Designing a minibinder for ribosome hibernation promoting factor

The target is ribosome hibernation promoting factor, a bacterial protein that helps keep idle ribosomes dormant.

Target sequence: MHLEVTGRNIDVTPRVEKRIRKLMSKLNKLLDDSASAHVILSTEKHRHRTEIIITWRDYQFTGIAETADLESSVSQAIEKIHRQTLKQKEKFTARRRSGRKAVSAESALAETEREVDEPRIIRTPRSAIKPLTPEEAALHLAETGEHFLVFHDAERDRVAVIYKRKDGHYGLIEP

The starting design is a 64-residue minibinder with three helices: MEEFLEYLAQYNDEEAELIYILAMRLYDIIEDDYEEDIISEEEFEEMVDEMYDQFRDFFELLNQ

Predicted complex (target, then binder):
């Protein structure tokens, strides 16, 4: 991947450049060496903006993020591109023509008994995953001695990760 | 790990997206520790394997 980084009103430090190159190497595994990336970093005191444009074959991927921290803006911009790249690859695998829309739209008005690809009745279980508070998850992690625990956060009703930091405290990663 | 992320991208729901984001964030933390020589190559591989197993198991429980 050809990578060009431009700073506007900011010096691109070696740490930031290293971070950008690291994250771009992950994209290069999904794309080939023919990809070109242009990263634009800009800052105005307390706002840091990252714009990334990647051109690969006939595709163009754009990620833009603006946060209070430059490294956060870089990471978020790249995450948007990474998702776009995976979604493009997914389209080629033709994962679902008959996706979720057929379930909601068809059930109210018409029974399409003539459908060749009959949707199977998949028993939708209640989640088998027991919700935990972050405090309970921390206790569980301490008991197991594992490096981290993926759990359902009972307080926010969504997935989270708890891990033990090097300073001895627990870190919580939320989406 | 790339195979797991590719598997998640097949699902177009909010939970798969959240798991995807968390996996990427955790992997970045582990990789930073390895690059800073805070963890060994053996520890890095163990933590990556543990991460993959836990996210896969968690996602599969959601889809039972």
């Amino acid at each position: 991947m050809h990578l060009e980084v431009t700073g506007r009103n900011i010096d691109v430090t070696p740490r930031v450049e290293k971070r950008i190159r690291k994250l771009m190497s992950k994209l290069n595994k999904l794309l080939d060496d023919s990809a070109s990336a242009h990263v634009i970093l800009s800052t105005e005191k307390h706002r840091h903006r990252t714009e990334i444009i990647i051109t690969w074959r006939d595709y163009q991927f754009t990620g833009i993020a603006e946060t209070a921290d430059l490294e956060s803006s870089v990471s978020q911009a790249i995450e948007k591109i990474h998702r776009q790249t995976l979604k493009q690859k997914e389209k080629f695998t033709a994962r679902r023509r008959s996706g979720r829309k057929a379930v909601s739209a068809e059930s109210a008005l018409a029974e399409t008994e003539r459908e060749v690809d009959e949707p199977r009745i998949i028993r939708t279980p209640r989640s088998a995953i027991k919700p935990l508070t972050p405090e309970e998850a921390a206790l569980h992690l301490a008991e197991t001695g594992e490096h981290f625990l993926v759990f359902h956060d009972a307080e926010r009703d969504r997935v989270a990760v708890i891990y033990k930091r090097k300073d001895g405290h627990y870190g919580l990663i939320e989406p | 790990m790339e195979e797991f992320l590719e598997y998640l991208a097949q699902y177009n729901d909010e939970e798969a997206e959240l798991i995807y984001i968390l996996a990427m964030r955790l992997y970045d933390i582990i990789e930073d520790d390895y690059e800073e020589d805070i963890i060994s190559e053996e520890e890095f591989e163990e933590m990556v394997d543990e991460m993959y197993d836990q996210f896969r198991d968690f996602f599969e429980l959601l889809n039972q």

The target's site has a helical part, which includes Lys22, Lys26, Glu79, His82 and Arg83, and a part made of strands and loops, which includes Phe148, Val150, Val159, Ile173 and Pro175. All structures and binding outcomes here are computed predictions, and none comes from an assay. Mutations are always in the binder. Each variant is made from, and compared with, the best design so far, called the reference.

1. Problem: In the starting binder, Arg25 lies against target Ile173 and hydrogen-bonds to the backbone of Glu174, and Ile29 meets target Tyr163 and Ile173. Glu50 rests on target Glu146, His147 and Phe148, hydrogen-bonding to the histidine. What do R25F, I29F and E50Y do together? Solution: Predicted affinity decreases sharply, and the starting design remains the reference. The complex cannot be modelled reliably, so the new contacts are unknown. Three added rings may crowd the interface, but no single mutation can be blamed.

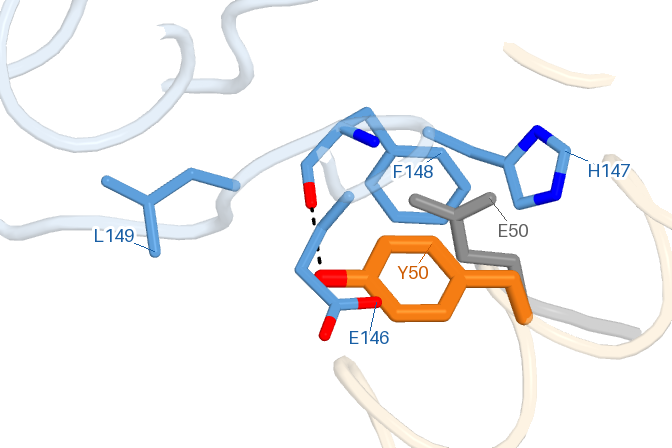
E50Y is shown near target Glu146, His147, Phe148 and Leu149, with the old side chain gray, the new one orange and target residues blue, as in all the close-ups. In every panel, a dashed line is a polar contact in that particular model; the description keeps to bonds found in a majority of the models.

2. Problem: Binder Asn63, at the end of helix 3, has no lasting contact with the target. What follows from N63Q? Solution: Predicted affinity is essentially unchanged, and the reference stays. Gln63 also remains free of the target, so its extra methylene probably has nothing to act on.

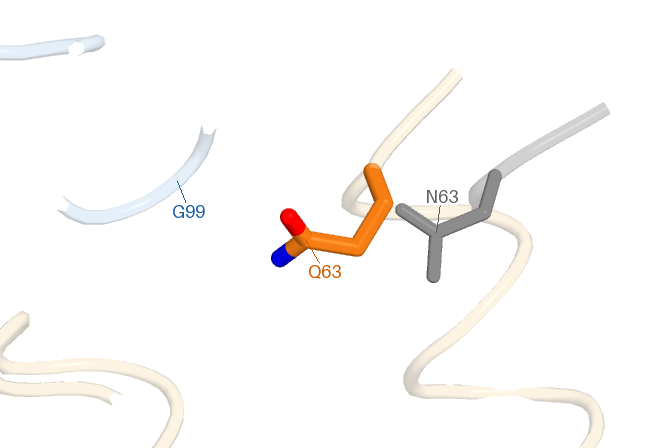
N63Q is shown with target Gly99.

3. Problem: Binder Gln10 grazes target Glu90, Asn12 grazes target Lys87, and Leu18 sits against target Pro175. How does a variant with Q10A, N12A and L18F compare? Solution: It is about as good a predicted binder, and is not kept. The binder settles in a different position, with Ala10 off the target, Ala12 against target Glu90 and Phe18 still on Pro175. Binder Tyr20 loses its packing with target Arg83. Small gains and losses may cancel.

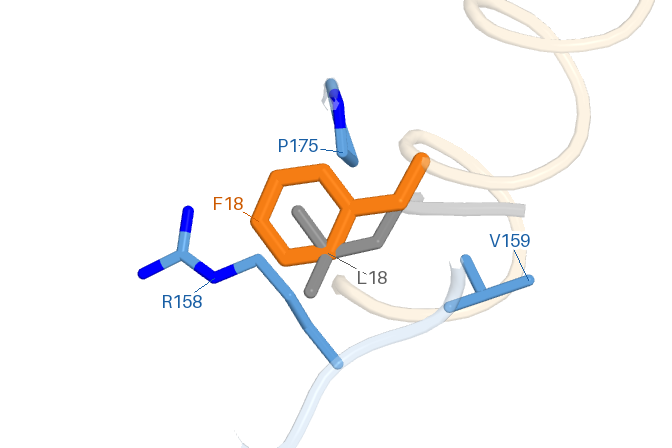
L18F is shown with target Arg158, Val159 and Pro175.

4. Problem: Binder Met51, in helix 3, leans on target Phe148. What is the effect of M51L? Solution: The mutation is computed to be neutral, leaving the reference in place. Leu51 meets the same ring, which suggests that either nonpolar side chain serves. Elsewhere, binder Glu2 and Glu15 gain salt bridges and Tyr20 loses some packing, with no clear net effect.

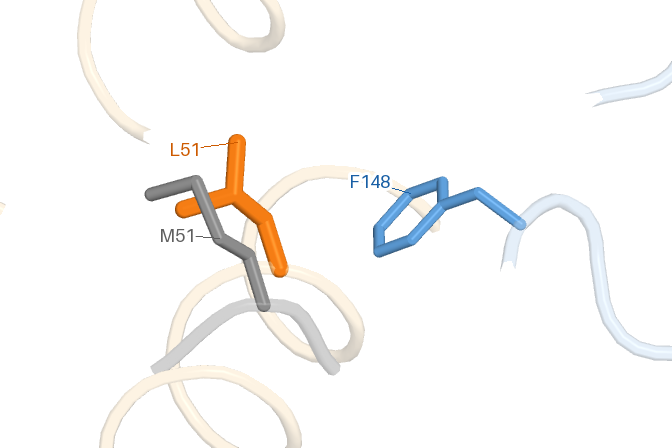
M51L is shown beside target Phe148.

5. Problem: Binder Leu18, early in helix 2, contacts Pro175, the last residue of the target chain. How does L18Q fare? Solution: Predicted affinity increases, and the variant becomes the reference. Gln18 keeps the proline contact. Binder Asp13 gains a salt bridge to target Arg123, Asn63 reaches that arginine too, and Ile21 joins in against Pro175. Leucine, phenylalanine and glutamine all touch the proline, so the amide's advantage may lie in suiting a partly exposed edge.

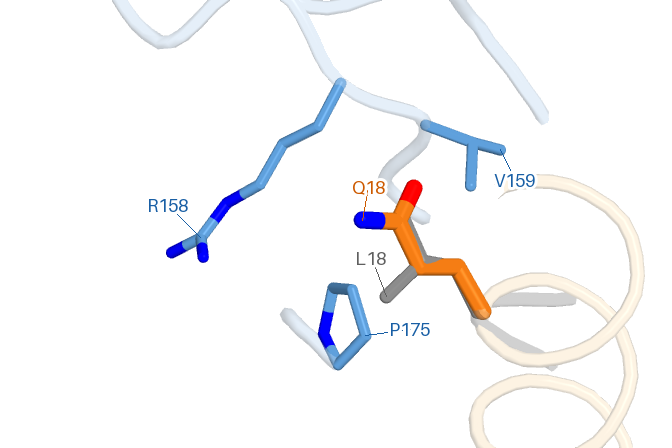
L18Q is shown with target Arg158, Val159 and Pro175.

6. Problem: In binder helix 2, Ile21 touches target Pro175 and Met24 touches target Glu79 and His82. Arg25 meets target Glu79 and Ile173 and bonds to the backbone of Glu174. What happens with I21S, M24F and R25E? Solution: The variant is a better predicted binder and takes over as the reference. Ser21 just reaches target Glu79, Phe24 adds target Lys26 to the methionine's partners, and Glu25 retains only Ile173. Binder Asn12 gains hydrogen bonds to target Arg83 and Lys87, and Asp28 a salt bridge to target Lys22, while Glu6 and Asp13 lose their salt bridges. The broad ring may cover the target's helices better, though its share cannot be separated from the others.

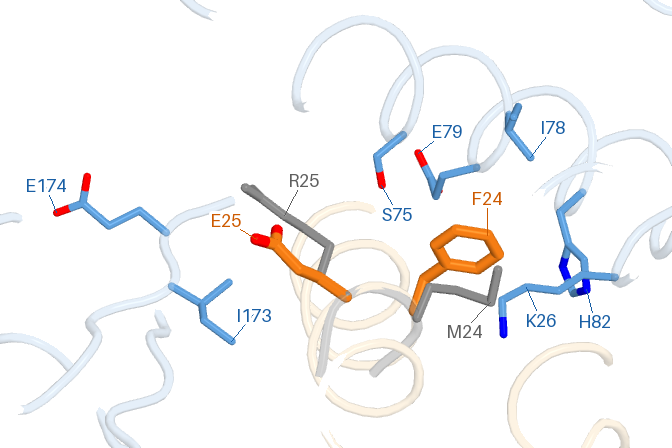
M24F and R25E are shown with target Lys26, Ser75, Ile78, Glu79, His82, Ile173 and Glu174.

7. Problem: Binder Tyr11, in a loop, hydrogen-bonds through its own backbone to target Arg83. Tyr27 brushes target Lys26, and Asn63 has no stable partner. What comes of Y11F, Y27E and N63Q? Solution: The set is computed to be favorable, and all three mutations enter the reference. Phe11 preserves the backbone bond, neither Glu27 nor Gln63 holds on to the target, and binder Ile30 leaves target Phe148. These contacts do not explain the gain. N63Q alone was neutral in an earlier design, which points tentatively to the other two.

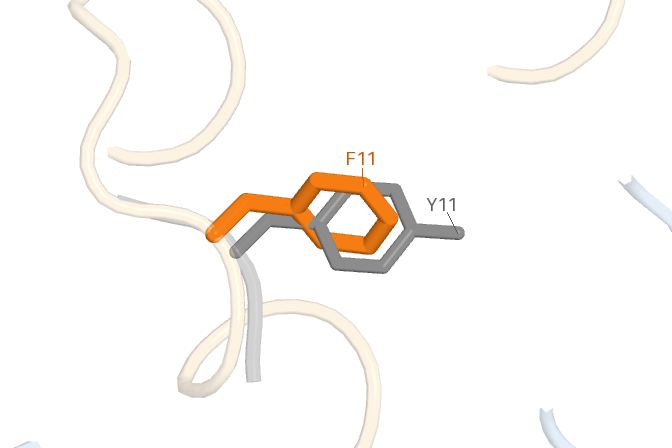
Y11F is shown with no target residue near enough to be drawn.

8. Problem: Binder Glu15, near the start of helix 2, makes no persistent target contact. What does E15M do? Solution: Predicted affinity decreases, so the glutamate stays. Met15 only skims target Val159. Binder Gln18 and Ile19 gain contacts around that valine, but Leu26 loses target Val161 and Gln54 loses its packing with target Val150. The variant seems to trade central contacts for peripheral ones while exposing a nonpolar side chain.

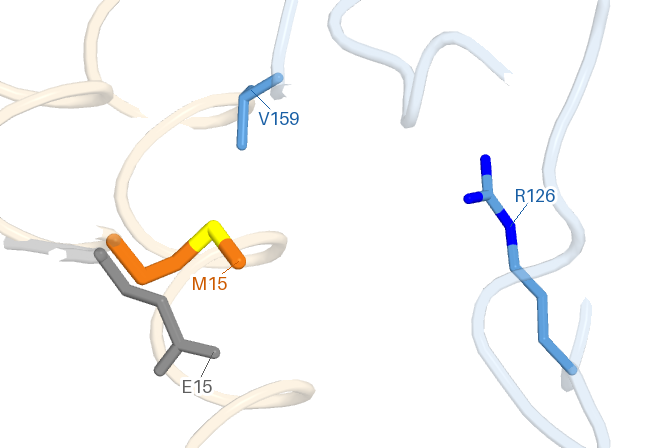
E15M is shown with target Arg126 and Val159.

9. Problem: Binder Asp28, in helix 2, forms salt bridges with target Arg19, Lys22 and Lys26, and its backbone bonds to Lys22. How does D28N compare? Solution: This variant is a better predicted binder and is the new reference. Asn28 hydrogen-bonds to target Lys26, and binder Glu35 comes to rest against target Lys22. The lost salt bridges may be dispensable because neighboring binder acids can serve the same basic patch, and an amide costs less to shield from water than a carboxylate.

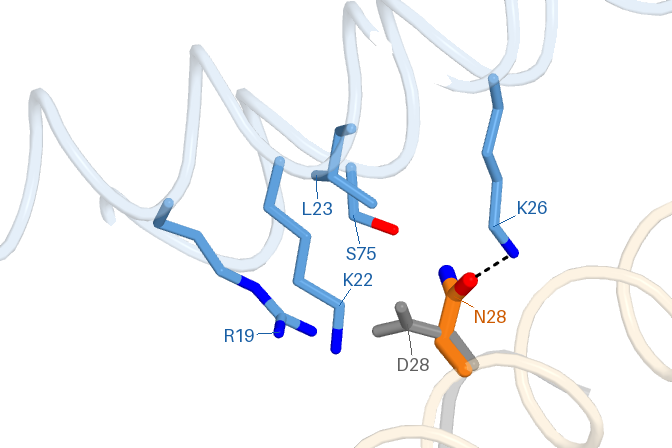
D28N is shown with target Arg19, Lys22, Leu23, Lys26 and Ser75.

10. Problem: Binder Leu22, in helix 2, nestles among target Val159, Ala160, Val161, Ile173, Glu174 and Pro175. What is the result of L22M? Solution: The mutation is computed to be unfavorable and is dropped. Met22 keeps these partners except Val161. Despite small gains elsewhere, binder Ile29 loses target Ile173, Leu62 loses target Ile129, and Gln54 loses its bond to the backbone of target Phe148. Branched leucine probably fits this hollow more snugly than flexible methionine.

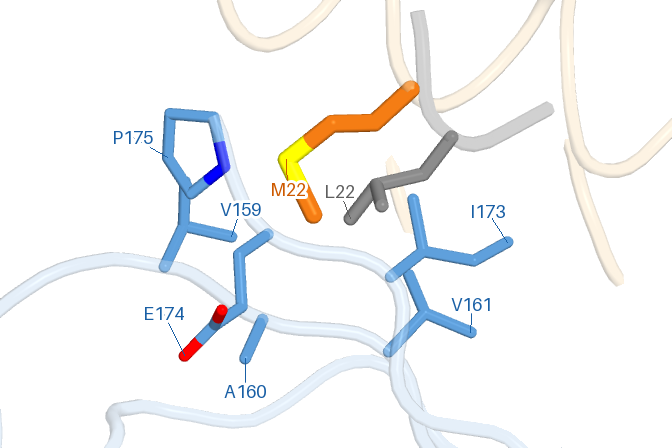
L22M is shown with target Val159, Ala160, Val161, Ile173, Glu174 and Pro175.

11. Problem: Binder Glu2, at the start of helix 1, lightly touches target Leu30 and Leu86. What follows from E2P? Solution: The variant is a much poorer predicted binder, and the reference holds. The binder moves, leaving Pro2 in faint contact with target residues Lys29 to Asp32. Binder Ala9 and Gln10 lose target Lys87 and Glu90, and Phe11 loses its backbone bond to target Arg83. Proline is often tolerated at the start of a helix, so the cost may come from the displacement of helix 1.

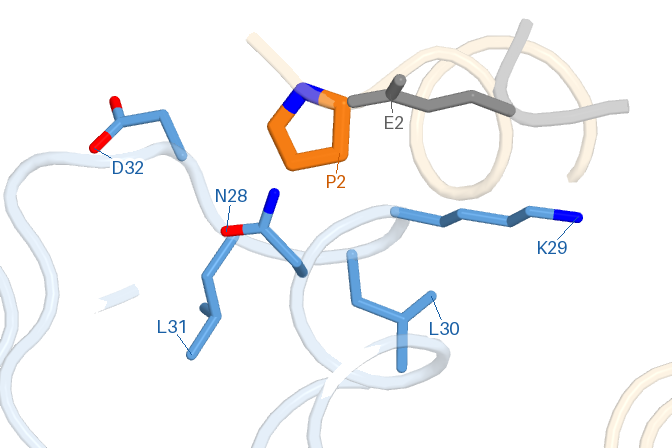
E2P is shown with target Asn28, Lys29, Leu30, Leu31 and Asp32, the old binder laid onto the new pose.

12. Problem: Binder Met47, in helix 3, lies against target His147 and Phe148. How does M47N fare? Solution: Predicted affinity hardly moves, and the mutation is not adopted. Asn47 keeps Phe148 but not His147, while binder Gln10 trades target Glu90 for a bond to the backbone of Lys87. This position appears peripheral enough to accept a shorter, polar residue.

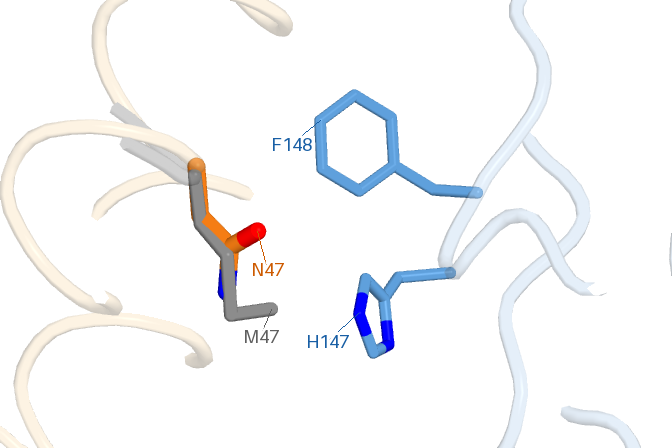
M47N is shown with target His147 and Phe148.

13. Problem: Binder Gln54, in helix 3, lies along target Phe148 and Val150 and hydrogen-bonds to the backbone of both. What does Q54G do? Solution: Predicted affinity decreases greatly, and the reference is unchanged. Gly54 has only a slight contact with Val150. Binder Glu50 gains a bond to target His147, but Leu26 loses target Val161 and Tyr20 its bond to the backbone of target His82. The glutamine amide likely satisfies an exposed strand edge, which glycine cannot do, and glycine may also loosen the helix.

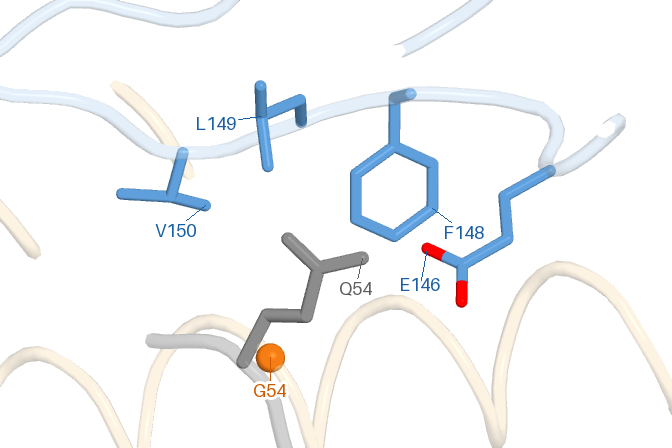
Q54G is shown with target Glu146, Phe148, Leu149 and Val150.

14. Problem: Binder Ala9 sits against target Leu86 and Lys87, Ile38 against target Lys166, and Phe55 against target Val150 and Val161. What happens with A9L, I38T and F55Y? Solution: The combination is computed to be strongly unfavorable and is set aside. No dependable binding arrangement emerges. Leucine may be too large for the alanine's space, or the tyrosine hydroxyl may be stranded among valines, but neither idea is tested separately.

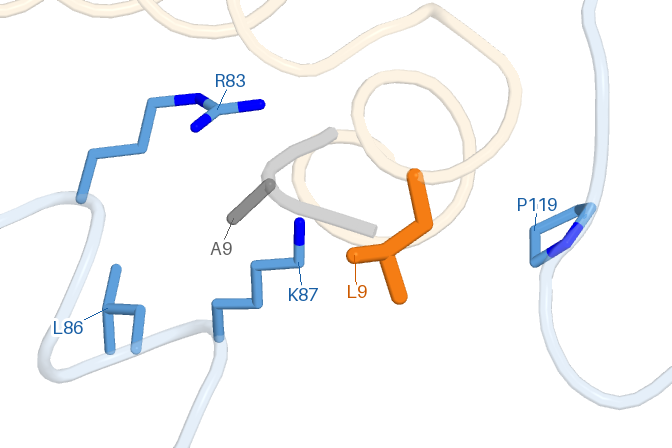
A9L is shown with target Arg83, Leu86, Lys87 and Pro119, the variant laid onto the earlier design's pose.

15. Problem: Binder Phe58, in helix 3, contacts target Ile129, Val150, Phe151, His152 and Val159. What is the effect of F58L? Solution: The result is a far poorer predicted binder, so the phenylalanine is retained. Leu58 reaches only Val159. Binder Leu62 also loses target Ile129, and Gln54 its bond to the backbone of target Phe148. Being nonpolar is apparently not enough here, as the pocket seems to need the ring's breadth.

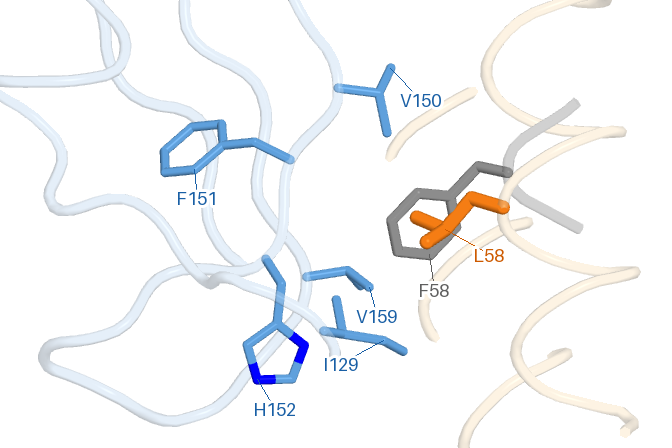
F58L is shown with target Ile129, Val150, Phe151, His152 and Val159.

16. Problem: Binder Tyr20 lies across target Glu79, His82, Arg83 and Leu86, hydrogen-bonding to His82 and the backbone of Arg83. Ser21 bonds to target Glu79, and Phe59 has no settled target contact. What comes of Y20A, S21I and F59I? Solution: Predicted affinity decreases steeply, and the reference stands. Ala20 only just reaches Arg83, Ile21 rests on target Gln76 and Glu79, and Ile59 stays clear. Binder Ala9, Gln10 and Phe11 lose contacts with the same target helix. Removing the tyrosine is the likeliest cause, since earlier references tolerated Ile21, but it is not isolated.

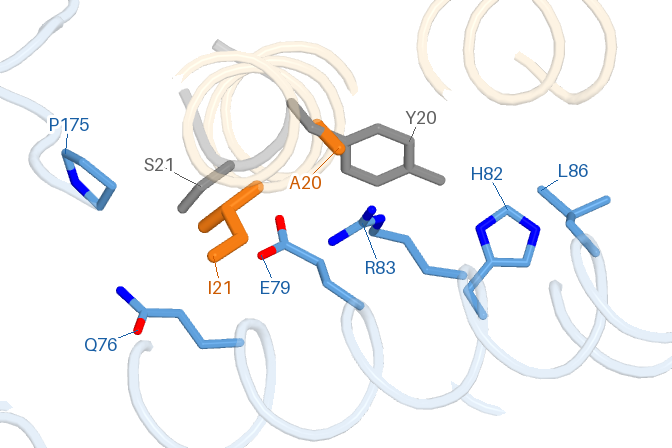
Y20A and S21I are shown with target Gln76, Glu79, His82, Arg83, Leu86 and Pro175.

The best design is variant 9, which carries Y11F, L18Q, I21S, M24F, R25E, Y27E, D28N and N63Q. It is a far better predicted binder than the starting design, and its interface is modelled with confidence.

Final sequence: MEEFLEYLAQFNDEEAEQIYSLAFELENIIEDDYEEDIISEEEFEEMVDEMYDQFRDFFELLQQ

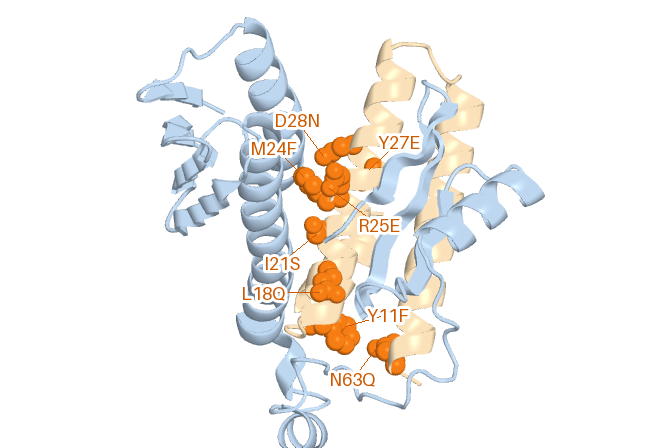
The whole final complex is shown with the target pale blue, the binder pale orange and the side chains that differ from the start as orange spheres.

What does this target want from a binder? On its strands, the predictions favor a close nonpolar fit: binder Phe58 in the pocket around target Val150 and Val159, and Leu22 against target Val161 and Ile173, with Leu26, Ile29 and Phe55 alongside. They also favor Gln54, whose amide bonds to the strand's backbone.

On the target's helices, the favored design places binder Tyr20 and Phe24 around target His82 and Ser21 at target Glu79, although these were changed only in groups. The basic patch of target Arg19, Lys22 and Lys26 is met by neutral binder Asn28 and acidic Glu31, Asp32 and Glu35. At the rim, the predictions prefer glutamine to leucine at binder position 18, and allow some freedom at 47, 51 and 63.

They disfavor shrinking binder positions 54 or 58, methionine at 15 or 22, proline at 2, and adding aromatic rings at 25, 29 and 50 together.